The target is a putative pre-16S rRNA nuclease from a Chloroflexota bacterium. The site of interest lies along its C-terminal helix and takes in the loop leading into that helix, together with a nearby strand and loop from earlier in the chain.

Target sequence: MRWIGVDYGESYIGVAVSNDNNTMAIPKEIILFNNHIMFFTSMLELDAFQGFVVGLPMHLSGHEGVLAEKARKFGTHLNEQFKLKIIYEDERLTSKQSESIPRKKKARYDDIAASIILQQYLDRK

The starting design is a 63-residue minibinder with two helices: SPKKIRRALFRTGKRIIERVKAELEADPDVSPEETSAVIRFLFGVLMGVLPAYDEFVEELRRQ

Computed backbone of the complex, before any changes:
């Protein structure tokens, strides 16, 4: 059964899914945070998944623990909403570190970040 | 071991992507759209390497 990779952010969430044999992470979507319940509800109605792999930002300078704490709370929220396993995967600083600034003029790659998070987990198993 | 090598290929590719991303984001002459295009290209290459390696290992087993 496949996994969902998640790159958590306050404004945007990166989403990835594994292939059928759990050897490859595939970029799926970049969604607005406010849309995530609807997005994941629809996705889980269409296919079966084991759970979510949520990235934990590590070693935030001047903002130690805040973003990782929010990612953990988001993981708890996903478990409560969908009753699926939550795996946390350590990651280095990502594009999510710059989300305090409006992003209208920046291209995004949160789905790729989610894929990297998920692939790291798949390679451990 | 094929599994260890596969993990090393992914880890090395991830590091290359992270380094290229940092360098392009710091360059004022590179737009965010150009950075995104390059990162998406590199990620596609990396994810192509994994199944290509799997096929290479399978070919060796047939010999």
């Amino acid at each position: 059964m496949r996994w969902i990779g998640v790159d958590y952010g306050e404004s945007y969430i990166g989403v990835a899914v594994s292939n059928d044999n759990n050897t490859m992470a595939i970029p799926k979507e970049i969604i607005l945070f406010n849309n995530h319940i609807m997005f994941f509800t629809s996705m889980l109605e269409l296919d079966a998944f084991q759970g979510f792999v949520v990235g934990l930002p590590m070693h935030l300078s001047g903002h130690e623990g805040v973003l990782a704490e929010k990612a953990r709370k988001f993981g708890t929220h996903l478990n409560e909403q969908f009753k699926l396993k939550i795996i946390y995967e350590d990651e280095r600083l990502t594009s999510k570190q710059s989300e305090s600034i409006p992003r209208k003029k920046k291209a995004r790659y949160d789905d790729i970040a989610a894929s990297i998070i998920l692939q790291q987990y798949l390679d451990r198993k | 071991s094929p599994k260890k090598i596969r993990r090393a290929l992914f880890r090395t590719g991830k590091r290359i992507i992270e380094r290229v991303k940092a360098e392009l984001e710091a360059d004022p002459d590179v737009s965010p759209e150009e950075t995104s295009a390059v990162i998406r290209f590199l990620f596609g290459v990396l994810m192509g390497v994994l199944p290509a390696y799997d096929e290479f290992v399978e070919e060796l087993r047939r010999q």

The target's helix presents Asp111, Ile112, Ser115, Ile116, Gln119, Gln120 and Asp123. To one side lie Met24 and Pro27, and to the other is a positively charged loop running from Arg103 to Tyr109. The binder's first helix reaches from target Asp123 to Tyr109, while its second sets Phe43 against target Pro27, Ile112, Ser115 and Ile116.

All structures and effects of substitutions described here are inferred from computational predictions, not measured. Each variant is built on and compared with the current lead, the best design so far, which at first is the starting design.

Incorporating F10H+E33Q is predicted to reduce affinity sharply. In the lead, binder Phe10 rests on target Ile116 and Gln119, while binder Glu33 only grazes target Lys105 and Ala107. The variant cannot be placed reliably, so its contacts are unknown. Histidine is smaller and more polar than phenylalanine and probably covers the isoleucine less well, although the lost charge at position 33 may also matter.

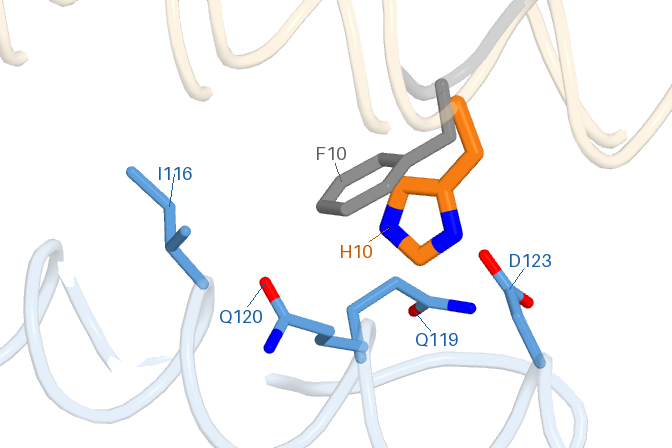
F10H, laid onto the earlier design's pose, with the old side chain in gray, the new one in orange, and target Ile116, Gln119, Gln120 and Asp123 in blue. The close-ups each come from a single predicted structure, whose polar contacts are dashed; only those that persist from model to model count as bonds in the text.

Here K14F+L50I lowers predicted binding. Binder Lys14 does two jobs in the lead, lying against target Ile116 and hydrogen bonding to target Gln120, and binder Leu50 touches target Met24. No dependable structure of the new complex emerges. Phenylalanine cannot supply that hydrogen bond, and isoleucine branches closer to the backbone than leucine does, so either substitution could be responsible.

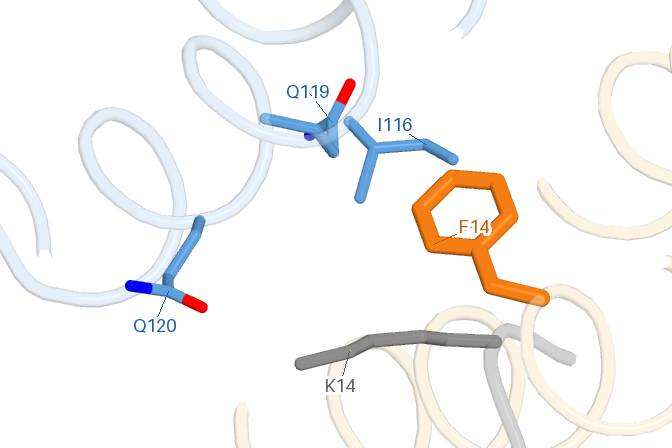
K14F beside target Ile116, Gln119 and Gln120.

As a variant of the current lead, K21F+M47P is predicted to be a much weaker binder of the target. Binder Lys21 originally packs against target Tyr109 and hydrogen bonds to it, while binder Met47 meets target Met24. The variant's position on the target is uncertain. Proline is a natural suspect, since it lacks the backbone NH needed within a helix and could kink the second helix, but its effect cannot be separated from that of K21F.

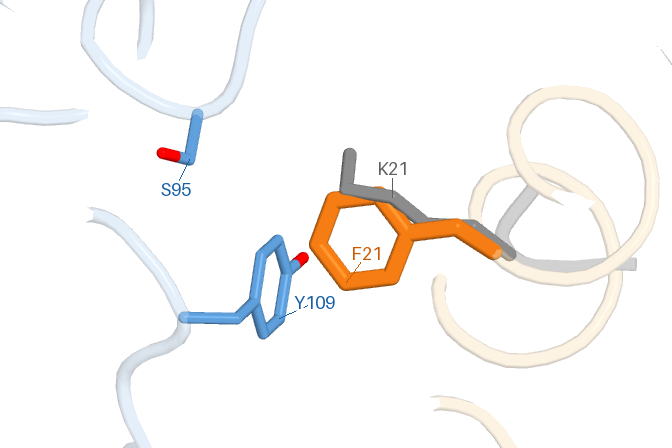
K21F, laid onto the earlier design's pose, with target Ser95 and Tyr109.

In the R6K+E33M variant, the binder's modelled hold on the target is far weaker. Binder Arg6 normally forms a salt bridge with target Asp123 and a hydrogen bond to the backbone of target Thr23. Lysine keeps the charge but lacks the broad guanidinium group that lets arginine engage two partners so readily. That explanation is tentative, because no trustworthy pose is available and the lightly contacting binder Glu33 changes too.

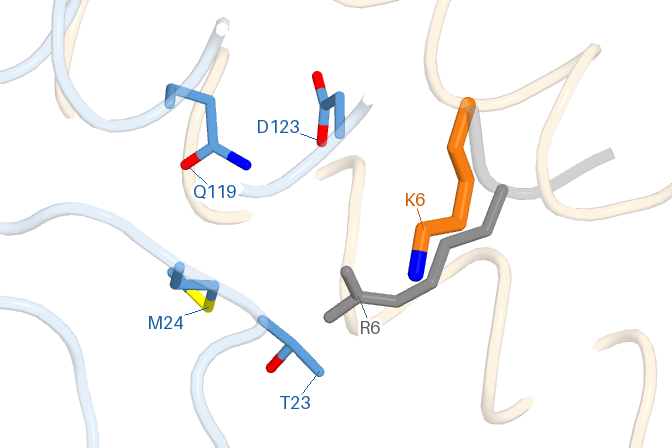
R6K near target Thr23, Met24, Gln119 and Asp123.

With the current lead as the baseline, P32D+P51S raises predicted affinity for the target. Binder Pro32 packs against target Lys106 and Ala107, whereas Asp32 only brushes the stretch from Lys104 to Ala107. Binder Ser51 gives up the contact that Pro51 makes with target Met24. Elsewhere, binder Ser36 gains packing and a backbone hydrogen bond with target Tyr109.

The direct contacts of the substituted residues therefore do not explain the gain. An acidic side chain may suit the lysine-rich loop, and removing prolines may let the second helix settle differently. Both substitutions are carried forward in the new lead.

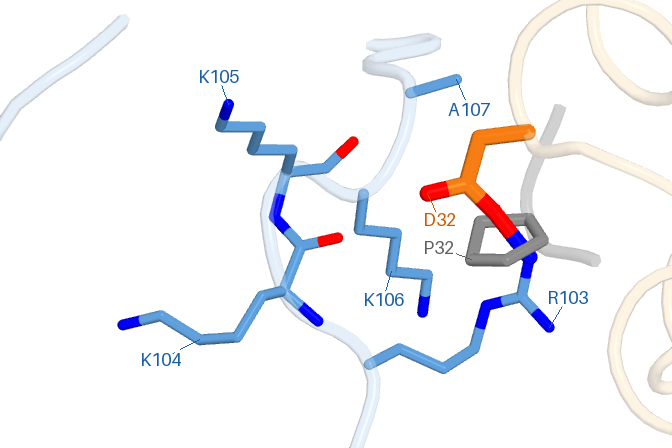
P32D alongside the target loop from Arg103 to Ala107.

The predicted consequence of I39E is greatly weakened binding. In the lead, binder Ile39 packs against the ring of target Tyr109, and with glutamate there the complex has no reliable arrangement. A carboxylate is costly to pull away from water, so it is probably a poor replacement for a hydrocarbon side chain at this contact.

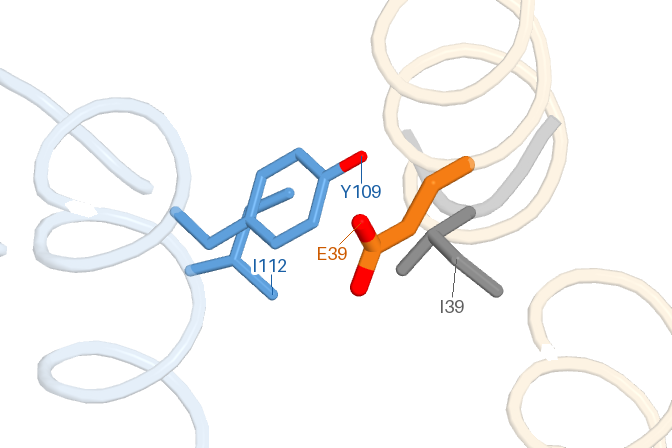
I39E next to target Tyr109 and Ile112.

Incorporating R40Y is expected to reduce affinity by a wide margin. Binder Arg40 donates a hydrogen bond to the backbone of target Arg108 and forms a salt bridge with target Asp111. A neutral tyrosine cannot reproduce the charge pairing, and in this lead it apparently offers too little in exchange. The variant's placement is too uncertain to show where the ring goes.

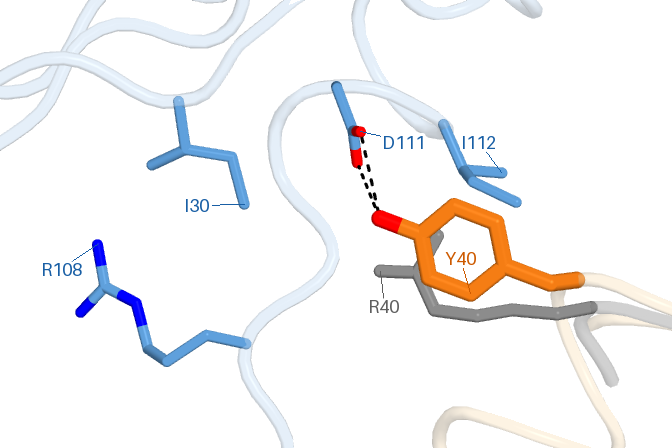
R40Y among target Ile30, Arg108, Asp111 and Ile112.

Here E58A keeps predicted binding about steady. Binder position 58 lies near the far end of the second helix, and neither glutamate nor alanine makes a lasting contact with the target, which fits the lack of effect. The substitution is not carried forward.

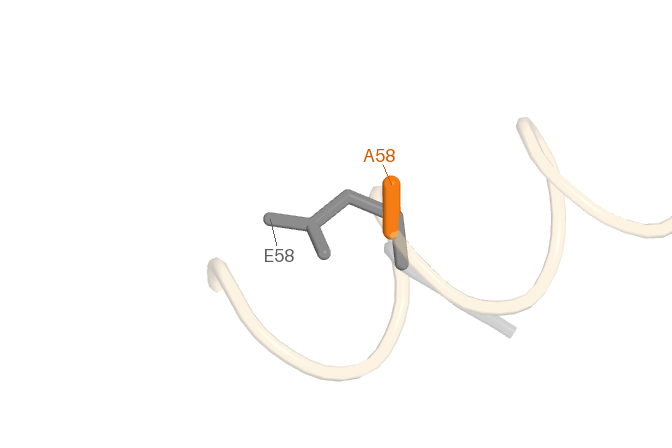
E58A, with no target residue close enough to be drawn.

As a variant of the current lead, M47Y is computed to be a weaker binder. Binder Met47 packs against target Met24. Tyr47 keeps that contact, reaches target Ala25 and Pro27, and hydrogen bonds to target Ser115, but binder Phe43 loses its own contact with Ser115. The larger ring may be crowding a well-placed neighbour, which is a reason to look at the surrounding residues whenever a substitution seems to add interactions.

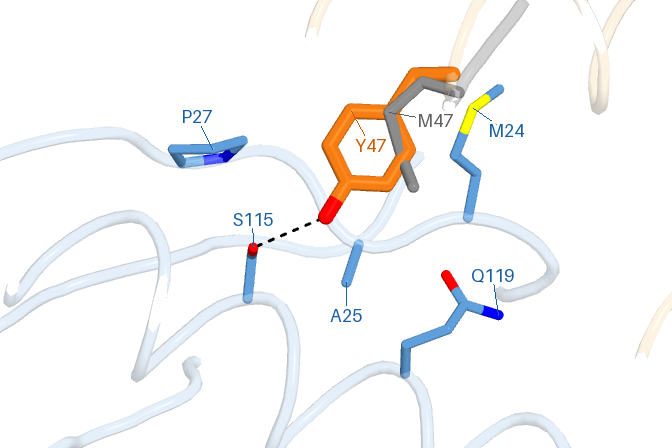
M47Y with target Met24, Ala25, Pro27, Ser115 and Gln119.

In the S36E+R40Y variant, the binder's predicted hold on the target is weaker. Binder Glu36 retains the packing and backbone hydrogen bond that serine makes with target Tyr109, and adds a salt bridge to target Arg108. Binder Tyr40 trades the arginine's interactions for packing against target Tyr109, Asp111 and Ile112, plus a hydrogen bond to Asp111.

Farther away, binder Phe10 loses contact with target Ile116 and binder Leu50 with target Met24, suggesting that the local fit comes at the expense of the other end of the interface. The drop is smaller than with R40Y alone, so Glu36 appears to help accommodate the tyrosine. The lead still carries only P32D+P51S.

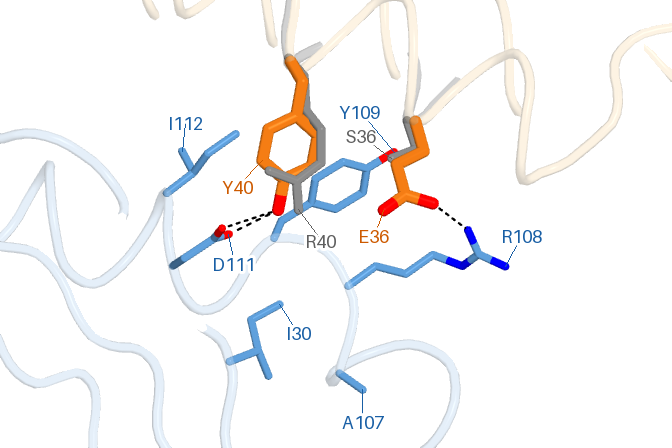
S36E+R40Y near target Arg108, Tyr109, Asp111 and Ile112.

With the current lead as the baseline, I39R lowers predicted affinity steeply. The substitution replaces the binder isoleucine that lies against target Tyr109, and leaves no convincing bound arrangement. Since glutamate and arginine both fare badly here, the likely problem is the loss of a compact nonpolar side chain, whatever the sign of the incoming charge.

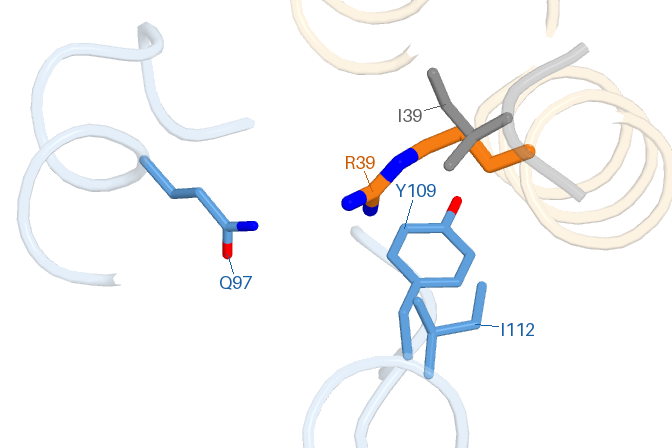
I39R with target Gln97, Tyr109 and Ile112.

The computed consequence of I39F+D54T is severely weakened binding. Binder Asp54 only skims target Thr23 in the lead, whereas binder Ile39 sits against target Tyr109, and the new contacts cannot be read with confidence. Phenylalanine is nonpolar, so the result hints that size and shape also matter at position 39. However, threonine is a relatively poor helix former, and D54T may share the blame.

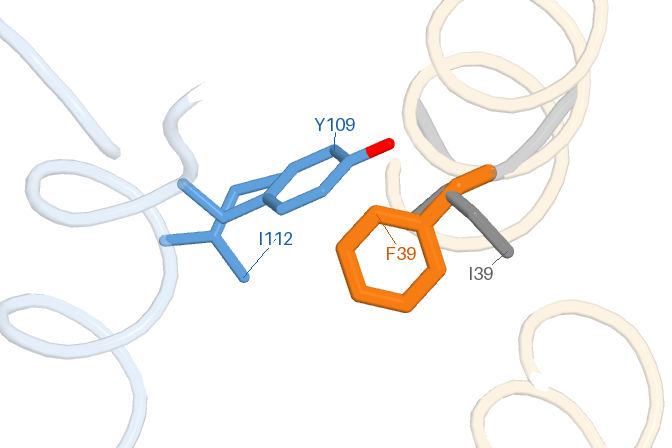
I39F beside target Tyr109 and Ile112.

Incorporating K21A+S36E is predicted to boost affinity. Binder Lys21 packs against target Tyr109, which the short Ala21 hardly reaches. At binder position 36, the serine's contacts with Tyr109 give way to glutamate packing against target Arg108. Meanwhile, binder Glu25 gains a hydrogen bond to Tyr109.

Trimming the lysine may leave more room around the target's tyrosine, and both substitutions make the binder more negative near a positive loop. This comparison alone does not divide the credit between them. Both join P32D+P51S in the new lead.

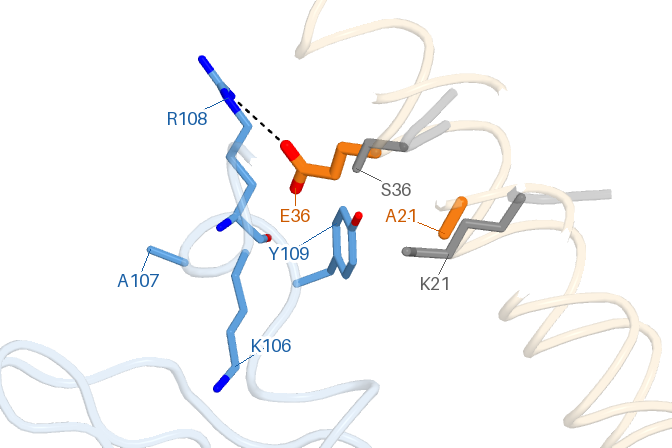
K21A+S36E with target Lys106, Ala107, Arg108 and Tyr109.

Here D32E leaves modelled binding essentially steady. In the current lead, binder Asp32 packs against target Lys105 and Arg108 and forms a salt bridge with the latter. Glu32 keeps the salt bridge without the packing, which suggests that charge matters more than exact length at this position. The lead retains Asp32.

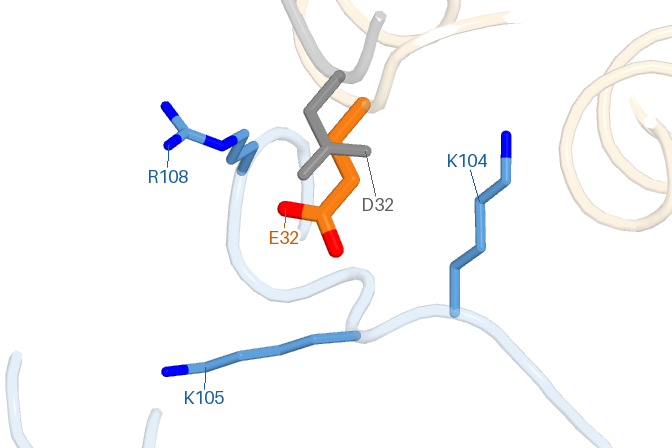
D32E near target Lys104, Lys105 and Arg108.

As a variant of the current lead, F10E is expected to be a far weaker binder of the target. Binder Phe10 spreads across target Ile116, Gln119 and Gln120, and without it the binder finds no well-defined position. Because this substitution comes alone, it points directly to position 10. Together with the earlier histidine-containing variant, it suggests that this patch prefers a broad nonpolar ring to a polar or charged group.

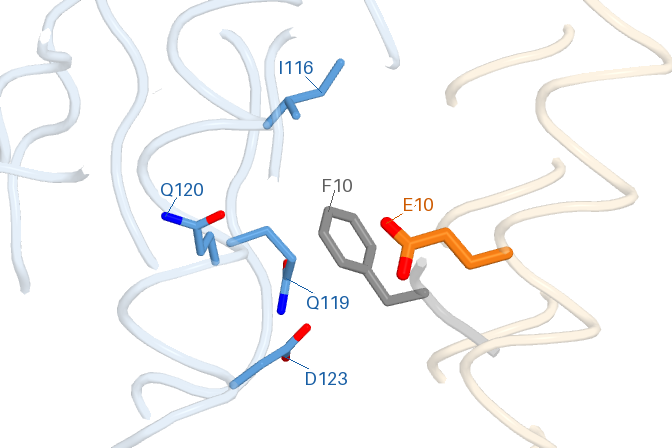
F10E facing target Ile116, Gln119, Gln120 and Asp123.

In the R40Y variant of the current lead, the binder's predicted hold on the target is stronger. Binder Arg40 hydrogen bonds to the backbone of target Arg108, pairs with target Asp111 and touches target Ile112. Tyr40 instead packs against target Tyr109, Asp111 and Ile112, and still offers Asp111 a polar partner through a hydrogen bond. Binder Glu25 also gains a salt bridge to target Arg103. R40Y is carried forward.

The same substitution is unfavorable in the earlier lead, so its value depends on its surroundings. This design differs from the earlier S36E+R40Y variant only by K21A, which isolates a benefit of alanine when Glu36 and Tyr40 are present. Perhaps the smaller residue lets the binder fit around target Tyr109 without disturbing distant packing, since binder Phe10 and Leu50 now keep their contacts.

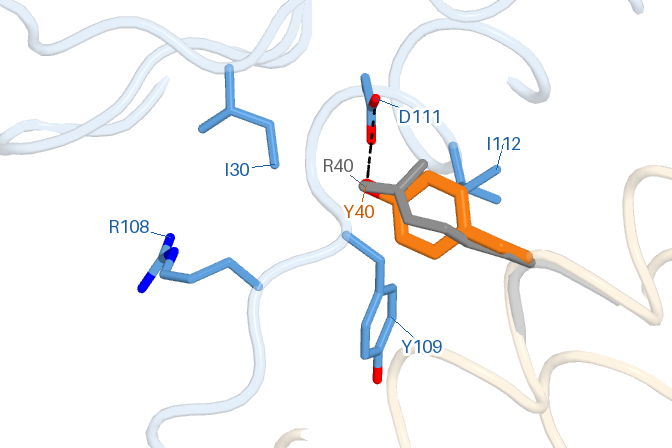
R40Y with target Ile30, Arg108, Tyr109, Asp111 and Ile112.

With the current lead as the baseline, D27N greatly lowers computed affinity. Binder Asp27 lies in the loop between the helices and has no persistent target contact, while Asn27 merely grazes target Lys105. The losses appear elsewhere: binder Glu25 gives up its salt bridge to target Arg103 and its packing against target Tyr109, and binder Ile39 parts from target Ile112. Contacts at position 27 do not explain this, though the aspartate may help shape the binder's loop or attract the basic target loop from a distance. Asp27 stays.

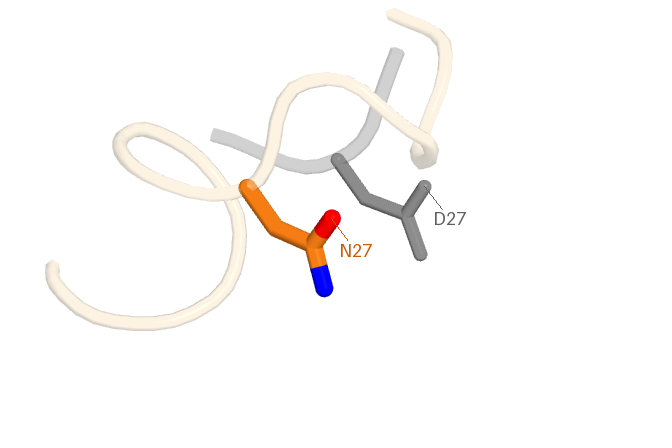
D27N, with no target residue near enough to be drawn.

The best design overall carries K21A+P32D+S36E+R40Y+P51S. It is predicted to bind far better than the starting design, and its interface is modelled with confidence.

Final sequence: SPKKIRRALFRTGKRIIERVAAELEADPDVSDEETEAVIYFLFGVLMGVLSAYDEFVEELRRQ

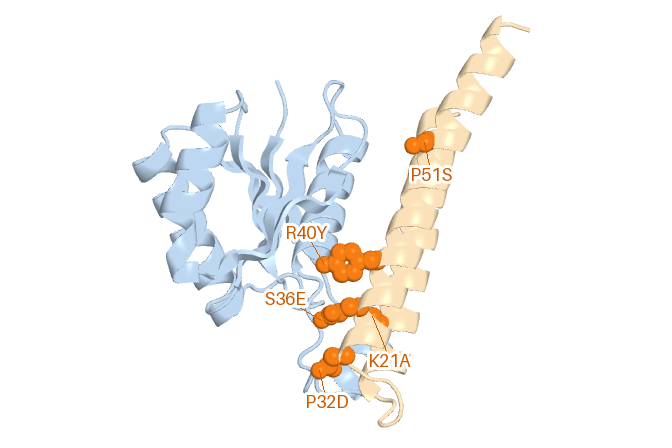
The whole final complex, with the target in pale blue, the binder in pale orange and the side chains that differ from the start as orange spheres.

For this target, the predictions favor a nonpolar strip on the binder with polar contacts around it. Binder Phe10 covers target Ile116, binder Ile39 meets target Tyr109 and Ile112, and binder Phe43, never itself varied, spans target Pro27 and the helix. Binder Met47 and Leu50 extend the strip to target Met24. Binder Arg6 and Lys14 supply polar contacts to target Thr23, Asp123 and Gln120, and seem worth keeping, though each is tested only alongside another substitution.

Near the target's basic loop, the predictions favor acidic binder residues: Glu25, Asp27, Glu36, and either aspartate or glutamate at position 32. Binder position 40 appears to need a partner for target Asp111, with tyrosine preferred when the small Ala21 and Glu36 are both present, and arginine preferred in the lead with Lys21 and Ser36. The predictions argue against an acidic residue at position 10, either charge at 39, tyrosine at 47 and neutralizing Asp27. With less certainty, they also disfavor a bulky ring at 39 and a proline in the middle of the second helix.